The target is MLP-like protein 328 (MLP328) from Arabidopsis thaliana.

Target sequence: MATSGTYVTEVPLKGSAEKHYKRWRSENHLFPDAIGHHIQGVTIHDGEWDSHGAIKIWNYTCDGKPEVFKERREIDDENMAVTFRGLEGHVMEQLKVYDVIFQFIQKSPDDIICKITMIWEKQNDDMPEPSNYMKFVKSLAADMDDHVLKA

Starting nanobody, numbered sequentially rather than by an antibody scheme: AVQLQASGGGFVQPGGSLRLSCAASGFTFSDYAMGWFRQAPGKEREFVSAISWSGDSTYYADSVKGRFTISRDNSKNTVYLQMNSLRAEDTATYYCAADDWITYSTPKEYDYWGQGTQVTVSS

Backbone model:
């Protein structure tokens, strides 16, 4: 019986893959001002804003419910990808593995794809699959689009 | 109403090839990921292959990797499965499915399903 899985989607975005990547890689402190209805706060638990292996804590609202999430990130500059590995939080009550990879791919001079990969494993067979969290992270990428440098 | 119409199945000898097609209507095809699944009698439906809405990302079950190729043509609202080097174990009803994203650990999460097309690989 499958208690783990992988979700993959692509979100079309505009502009520069490097600037979108920089936002997700290094500038999470800008998220509350940009998309505050989703993300109310991001704080550093360990490391720096732009450090591989940094641990950050996110305060966010998913399906109208405020939640907290603690992650360690892995940075892959060669592929313009950042991985958020779940450590603690409301989502970890449902999942024992929750890793989300954001990769930014330039398709043409003004068109990019954010490829989102979510790798998950349920705490047990009775827990729901994390489709709500996948919808949530898709909406983060889509809504951040208007707030990455457009000039 | 949403329709996914799979076709192209048939009888083929081991080592042969078939190309399955799945024509879609009733939704914006270019917004959806597409998948192929199969079910042999008495067995659970299993993942075969999936493709992202853009066509840039493709995924395959280990049992078909290197033999099957998924593709899509968004201008024709159609997803394809090219099946080469067919084996008796590939005998099944093949179903296409559509969803907002690719899932390849469980088939239950796809929003829309077709009726399927039979593939029989036999001497």
């Amino acid at each position: 019986m499958a208690t783990s899985g992988t979700y993959v989607t692509e979100v079309p975005l505009k502009g520069s893959a490097e600037k979108h990547y920089k936002r997700w890689r290094s500038e999470n402190h800008l998220f509350p001002d940009a998309i505050g209805h989703h993300i109310q706060g991001v704080t550093i638990h360990d490391g720096e804003w732009d450090s591989h292996g940094a641990i950050k804590i996110w305060n966010y609202t998913c399906d109208g419910k405020p939640e907290v999430f603690k992650e360690r990130r892995e940075i892959d500059d060669e592929n313009m990808a950042v991985t958020f590995r779940g450590l603690e939080g409301h989502v970890m009550e449902q999942l024992k593995v929750y890793d989300v990879i954001f990769q930014f791919i330039q398709k043409s001079p003004d068109d990019i794809i954010c490829k989102i990969t979510m790798i998950w494993e349920k705490q047990n067979d009775d827990m729901p699959e994390p489709s709500n969290y996948m919808k949530f992270v898709k909406s983060l990428a889509a809504d951040m689009d208007d707030h990455v440098l457009k000039a | 109403a949403v329709q996914l119409q799979a076709s192209g199945g048939g009888f083929v000898q081991p080592g042969g090839s078939l190309r399955l097609s799945c024509a879609a209507s009733g939704f914006t095809f270019s917004d959806y990921a597409m998948g192929w699944f199969r079910q042999a009698p008495g067995k659970e439906r299993e993942f075969v292959s999936a493709i992202s809405w853009s066509g840039d990302s493709t995924y395959y079950a280990d049992s078909v990797k290197g033999r099957f190729t998924i593709s899509r043509d968004n201008s024709k609202n159609t997803v394809y499965l090219q099946m080469n080097s067919l084996r008796a174990e590939d005998t099944a009803t093949y179903y296409c499915a559509a969803d907002d994203w690719i899932t390849y650990s469980t088939p239950k999460e796809y929003d829309y399903w077709g009726q399927g097309t039979q593939v029989t690989v036999s001497s």

Every structure and every verdict on binding here comes from prediction, not measurement.

Design 1, D100E/W101Y/E109Q, is expected to reduce affinity sharply, so the starting nanobody remains the parent, the best design so far. In the parent's CDR3, Trp101 lies against target Tyr7 and Thr9 on a strand and Ser131, Met134, Lys135 and Lys138 on a helix. A smaller tyrosine may cover that surface poorly, but the variant cannot be placed reliably on the target, and three edits share the blame.

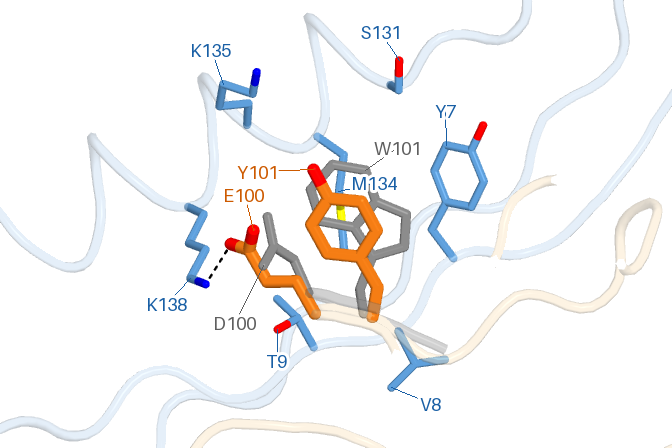
W101Y and D100E, with old side chains in gray, new ones in orange and target residues, including Tyr7, Met134 and Lys138, in blue. The close-ups each come from a single predicted structure, whose polar contacts are dashed; some don't hold up in repeat predictions, and the text doesn't count them.

Design 2, D100E/W101Y/S105G, is probably inferior by the score and is dropped. Binder Ser105 rests on target Gly5 in the parent, but the new contacts are again too uncertain to read. Suspicion falls on the two edits shared with design 1.

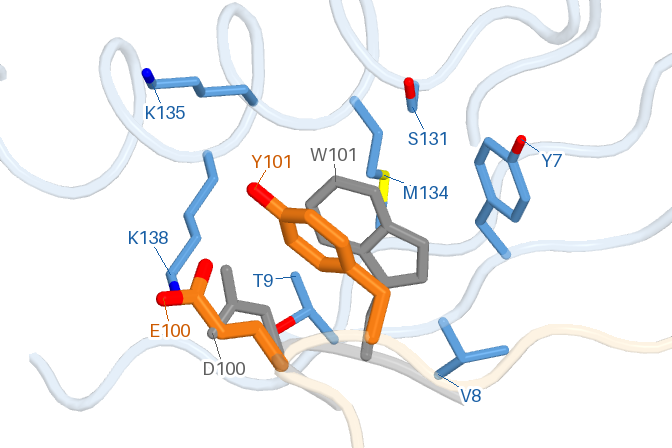
W101Y and D100E beside target Tyr7, Thr9, Ser131, Met134, Lys135 and Lys138.

Design 3 makes D100E/E109Q, which is expected to help, and it becomes the parent. Binder Glu109 sits against the like-charged target Glu129, whereas neutral Gln109 only grazes it. Binder residue 100 stays marginal, brushing target Thr9. Relief of repulsion is plausible, though neither edit is isolated. Design 1 differs from this one only by W101Y, which ties its large predicted loss to replacing the tryptophan.

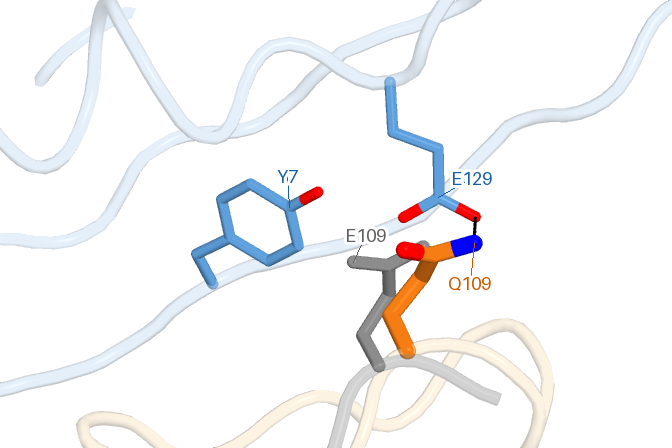
E109Q with target Tyr7 and Glu129.

Design 4, I102V/Q109E, scores level with the parent and is not kept. Binder Val102, like Ile102, leans on target Val8 and forms a backbone-to-backbone hydrogen bond with it, so the extra carbon seems dispensable. The restored binder Glu109 has no lasting contact, which weakens the repulsion argument.

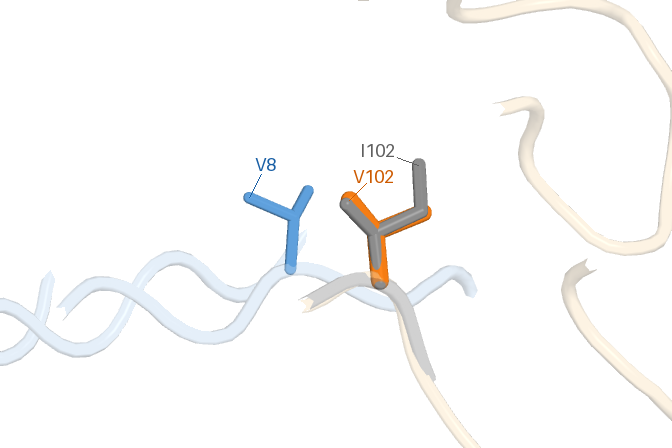
I102V with target Val8.

In design 5, Y104W/Q109E is expected to hurt, and the parent stands. Binder Tyr104 pairs its backbone with target Thr6. Trp104 touches both Thr6 and Val8 of the target but loses that pairing, although binder Thr103 picks up a hydrogen bond to the Thr6 backbone. Since design 4 tolerates Q109E, the likelier cause is the bulky indole disturbing the fit along the strand.

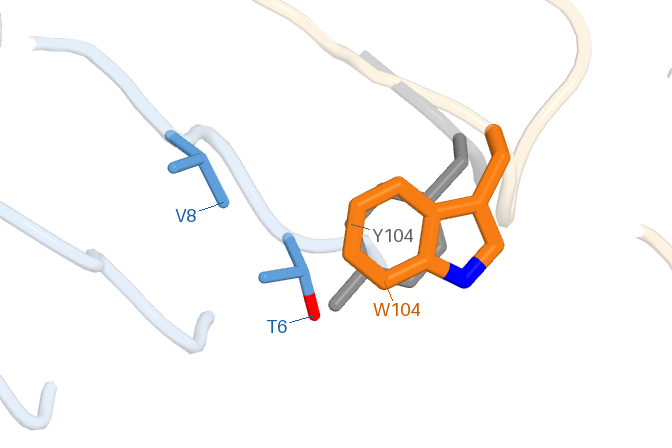
Y104W with target Thr6 and Val8.

Design 6, T106S/Q109E, leaves predicted affinity about the same and is set aside. Binder Thr106 skims target Thr3 and Glu129, and Ser106 skims target Thr3 and Ser4. Binder Glu109 again finds no stable partner, so little changes at the interface.

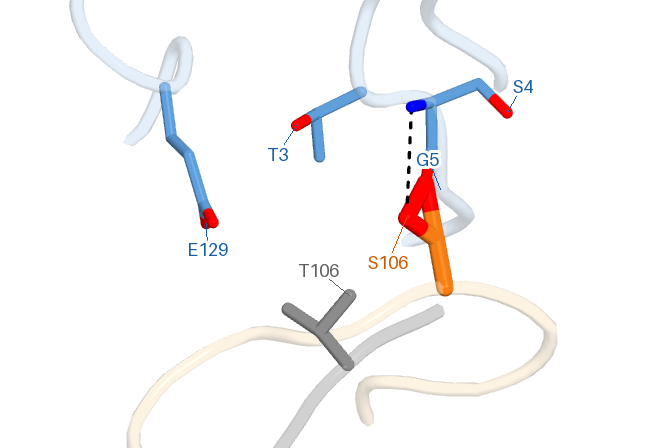
T106S near target Thr3, Ser4, Gly5 and Glu129.

Design 7, Y104L/S105G/T106S, is superior by the score, and all three edits carry forward. Binder Leu104 keeps both the backbone bond and the packing with target Thr6. Gly105 gives up the binder's faint contact with target Ser4 and Gly5, while binder Ser106 just reaches target Ala2. No substantial new contact explains the gain. Smaller side chains and a flexible glycine may let the loop settle more easily, but the credit belongs to the set.

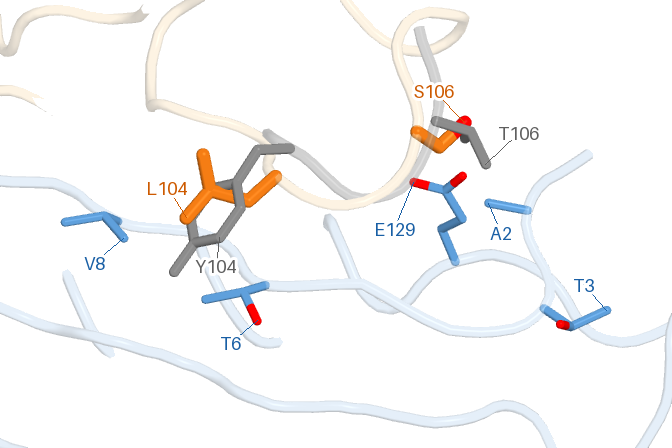
Y104L and T106S with target Ala2, Thr3, Thr6, Val8 and Glu129.

Design 8 introduces L104F/S106T, is expected to reduce affinity and is discarded. Binder Phe104 holds target Thr6 as leucine does. Binder Thr106 gains packing against target Thr3 and Trp120 and a hydrogen bond to Glu129, but binder Tyr59 loses its contact with target Val8. Gains at the edge may come at the expense of the central fit.

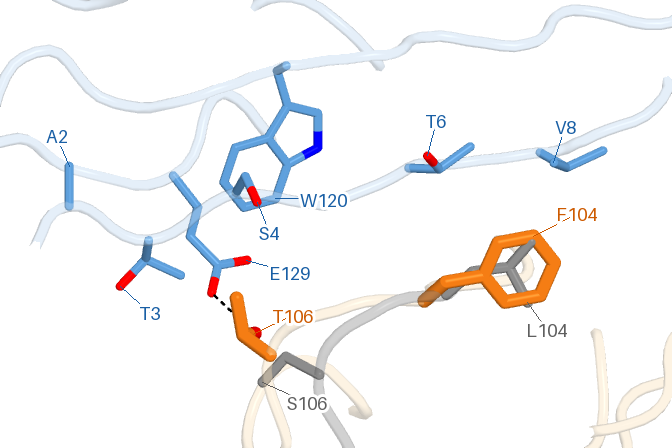
S106T and L104F with target Thr3, Thr6, Val8, Trp120 and Glu129.

With L104Y/S106T/Q109E, design 9 is about even by the score, so the parent stays. Binder Tyr104 adds contact with target Val8, Thr106 bonds to the target's Ser4 backbone, and binder Lys108 meets target Tyr7. In exchange, binder residues 109, 101 and 102 release target Glu129, Lys138 and Val8, respectively. Gly105 is the only edit left from design 7, hinting that it matters to that gain.

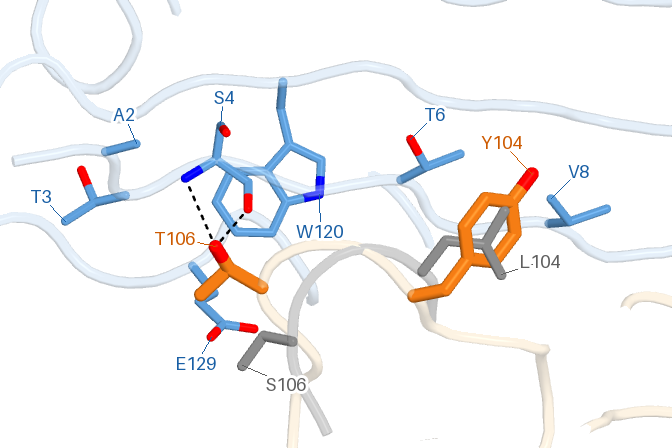
S106T and L104Y with target Ser4, Thr6, Val8 and Glu129.

Design 10, S54T/K108D/Q109E, is expected neither to help nor to hurt and is not adopted. In CDR2, Thr54 keeps serine's hydroxyl and the hydrogen bond to target Glu10, adding some packing. Binder residue 108 has no persistent contact with either charge. Binder Glu109 trades a hydrogen bond to target Glu129 for a like-charge approach, with no evident net cost.

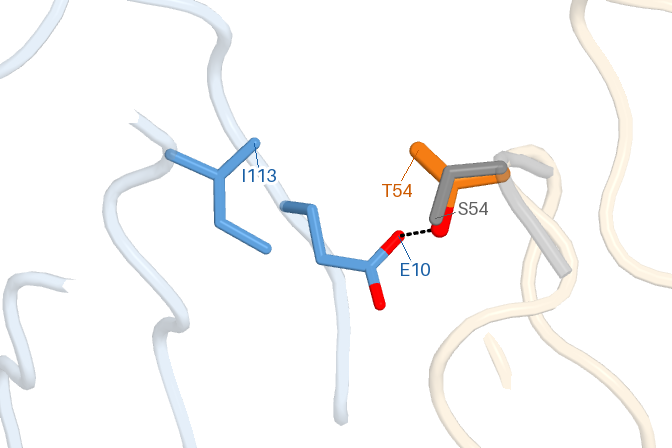
S54T with target Glu10 and Ile113.

Design 11 is the single edit D56Y, which is expected to enhance affinity and gives the new parent. Binder Asp56 forms a salt bridge with target Lys107 but also lies near the negative target Glu10. Tyr56 instead spreads over target Ile105, Ile113 and Lys115. Binder Trp53 gains a hydrogen bond to Glu10, while binder Trp101 slips off target Thr9. Covering this largely nonpolar patch and removing the repulsion apparently outweigh the salt bridge.

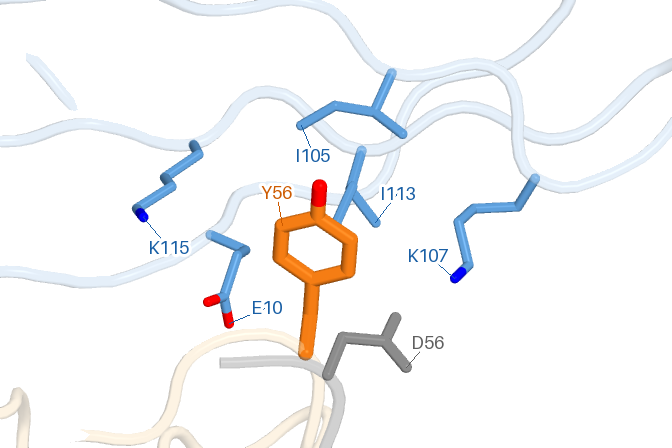
D56Y with target Glu10, Ile105, Lys107, Ile113 and Lys115.

Design 12, Q109E alone, makes no real difference to the score, and Gln109 is retained. Neither side chain holds a contact with the target here. Tested in isolation, the charge at this binder position appears unimportant, at least in this parent.

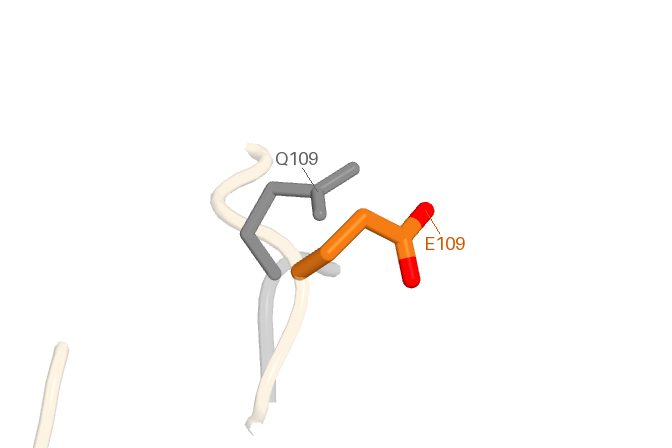
Q109E, with no target residue close enough to draw.

Design 13, Y56D/K108D, is inferior by the score and is not carried forward. Binder Asp56 recovers the salt bridge to target Lys107, but the nonpolar packing disappears and the charge conflict with target Glu10 returns. Binder Trp53 also loses its added hydrogen bond. Binder Asp108 remains disengaged, so the reversal at 56 is the likely cause, consistent with design 11.

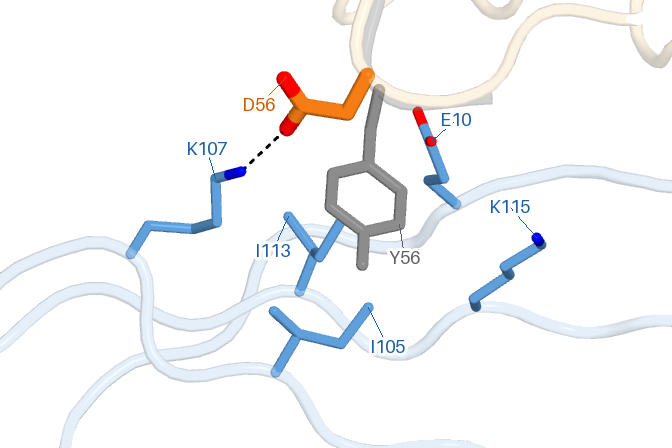
Y56D with target Glu10, Ile105, Lys107, Ile113 and Lys115.

In design 14, W53I/G105H is expected to hurt, leaving the parent in place. Binder Trp53 hydrogen-bonds to the side chain and backbone of target Glu10 and lies against Glu10 and Pro12. Ile53, with no side-chain donor, hardly reaches the target. Binder Ser57 also loses its bond to Glu10, and binder Tyr56 leaves target Ile113. Binder His105 settles on target Gly5. Losing the indole is a plausible cause, though replacing the glycine may contribute.

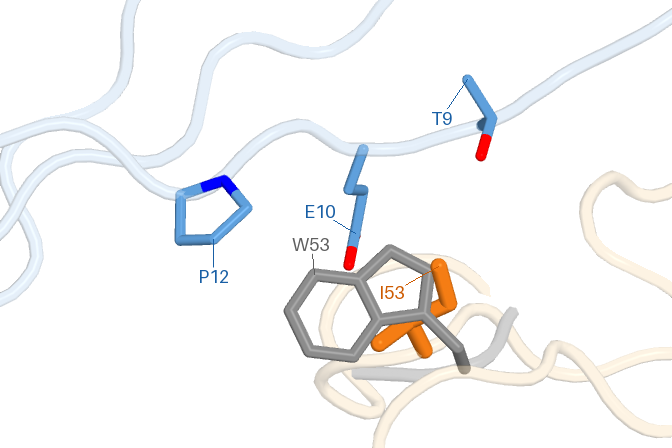
W53I with target Thr9, Glu10 and Pro12.

Design 15, Y56D/S57T/T103R, is expected to reduce affinity and is dropped. Binder Arg103 keeps threonine's packing on target Tyr7 and adds hydrogen bonds to target Tyr7 and Ser131, plus a salt bridge to Glu129. Binder Thr57 preserves the bond to target Glu10. However, Asp56 again forfeits the tyrosine's packing, and binder Tyr59 loses its bond to target Lys115. The aspartate probably drives the loss, leaving the arginine's own worth unresolved.

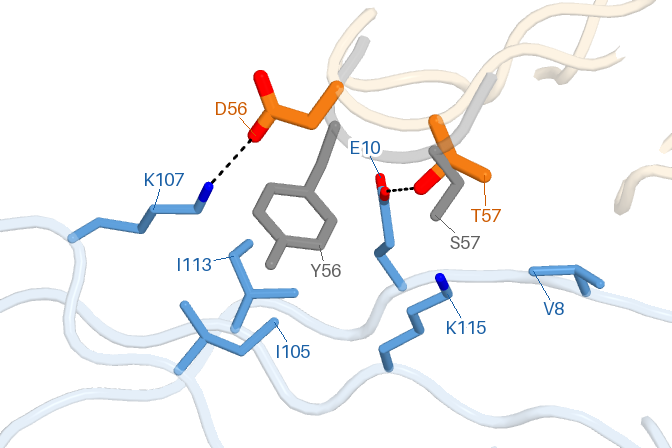
Y56D and S57T with target Val8, Glu10, Ile105, Lys107, Ile113 and Lys115.

The best overall is design 11, which carries D56Y/D100E/Y104L/S105G/T106S/E109Q and is far superior to the starting nanobody by the score, with a confidently predicted interface.

Final sequence: AVQLQASGGGFVQPGGSLRLSCAASGFTFSDYAMGWFRQAPGKEREFVSAISWSGYSTYYADSVKGRFTISRDNSKNTVYLQMNSLRAEDTATYYCAADEWITLGSPKQYDYWGQGTQVTVSS

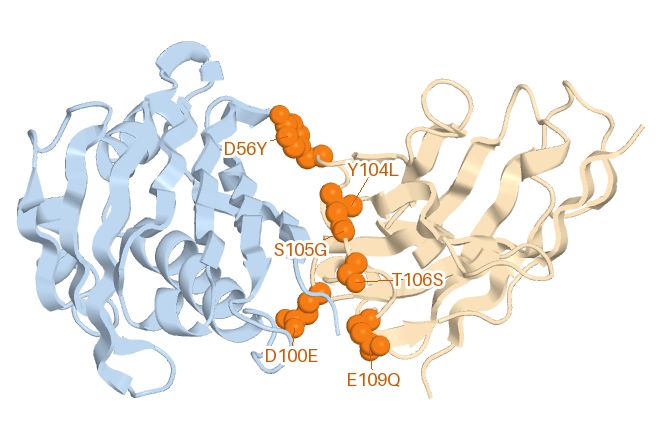
The final complex, with the target in pale blue, the binder in pale orange and side chains that differ from the start as orange spheres.

The predictions favor a binder that grips the target's N-terminal strand with two loops. In CDR2, Ser52, Trp53, Ser54 and Ser57 surround target Glu10 with hydrogen bonds, and threonine appears acceptable at 54. Position 56 does better with an uncharged aromatic covering target Ile105, Ile113 and Lys115, while binder Tyr59 links target Val8 and Lys115. In CDR3, Trp101 spans strand and helix, Thr103 rests on target Tyr7, and residues 102 and 104 pair their backbones with target Val8 and Thr6. Isoleucine or valine suits 102, and leucine at 104 followed by glycine and serine is favored as a set, with tyrosine also tolerated at 104.

The predictions argue against shrinking either interface tryptophan or placing aspartate at 56 beside target Glu10, and less firmly against tryptophan or phenylalanine at 104. Charge at binder 108 and 109 seems to matter little, and extra contacts with target Glu129 bring no dependable gain in predicted affinity.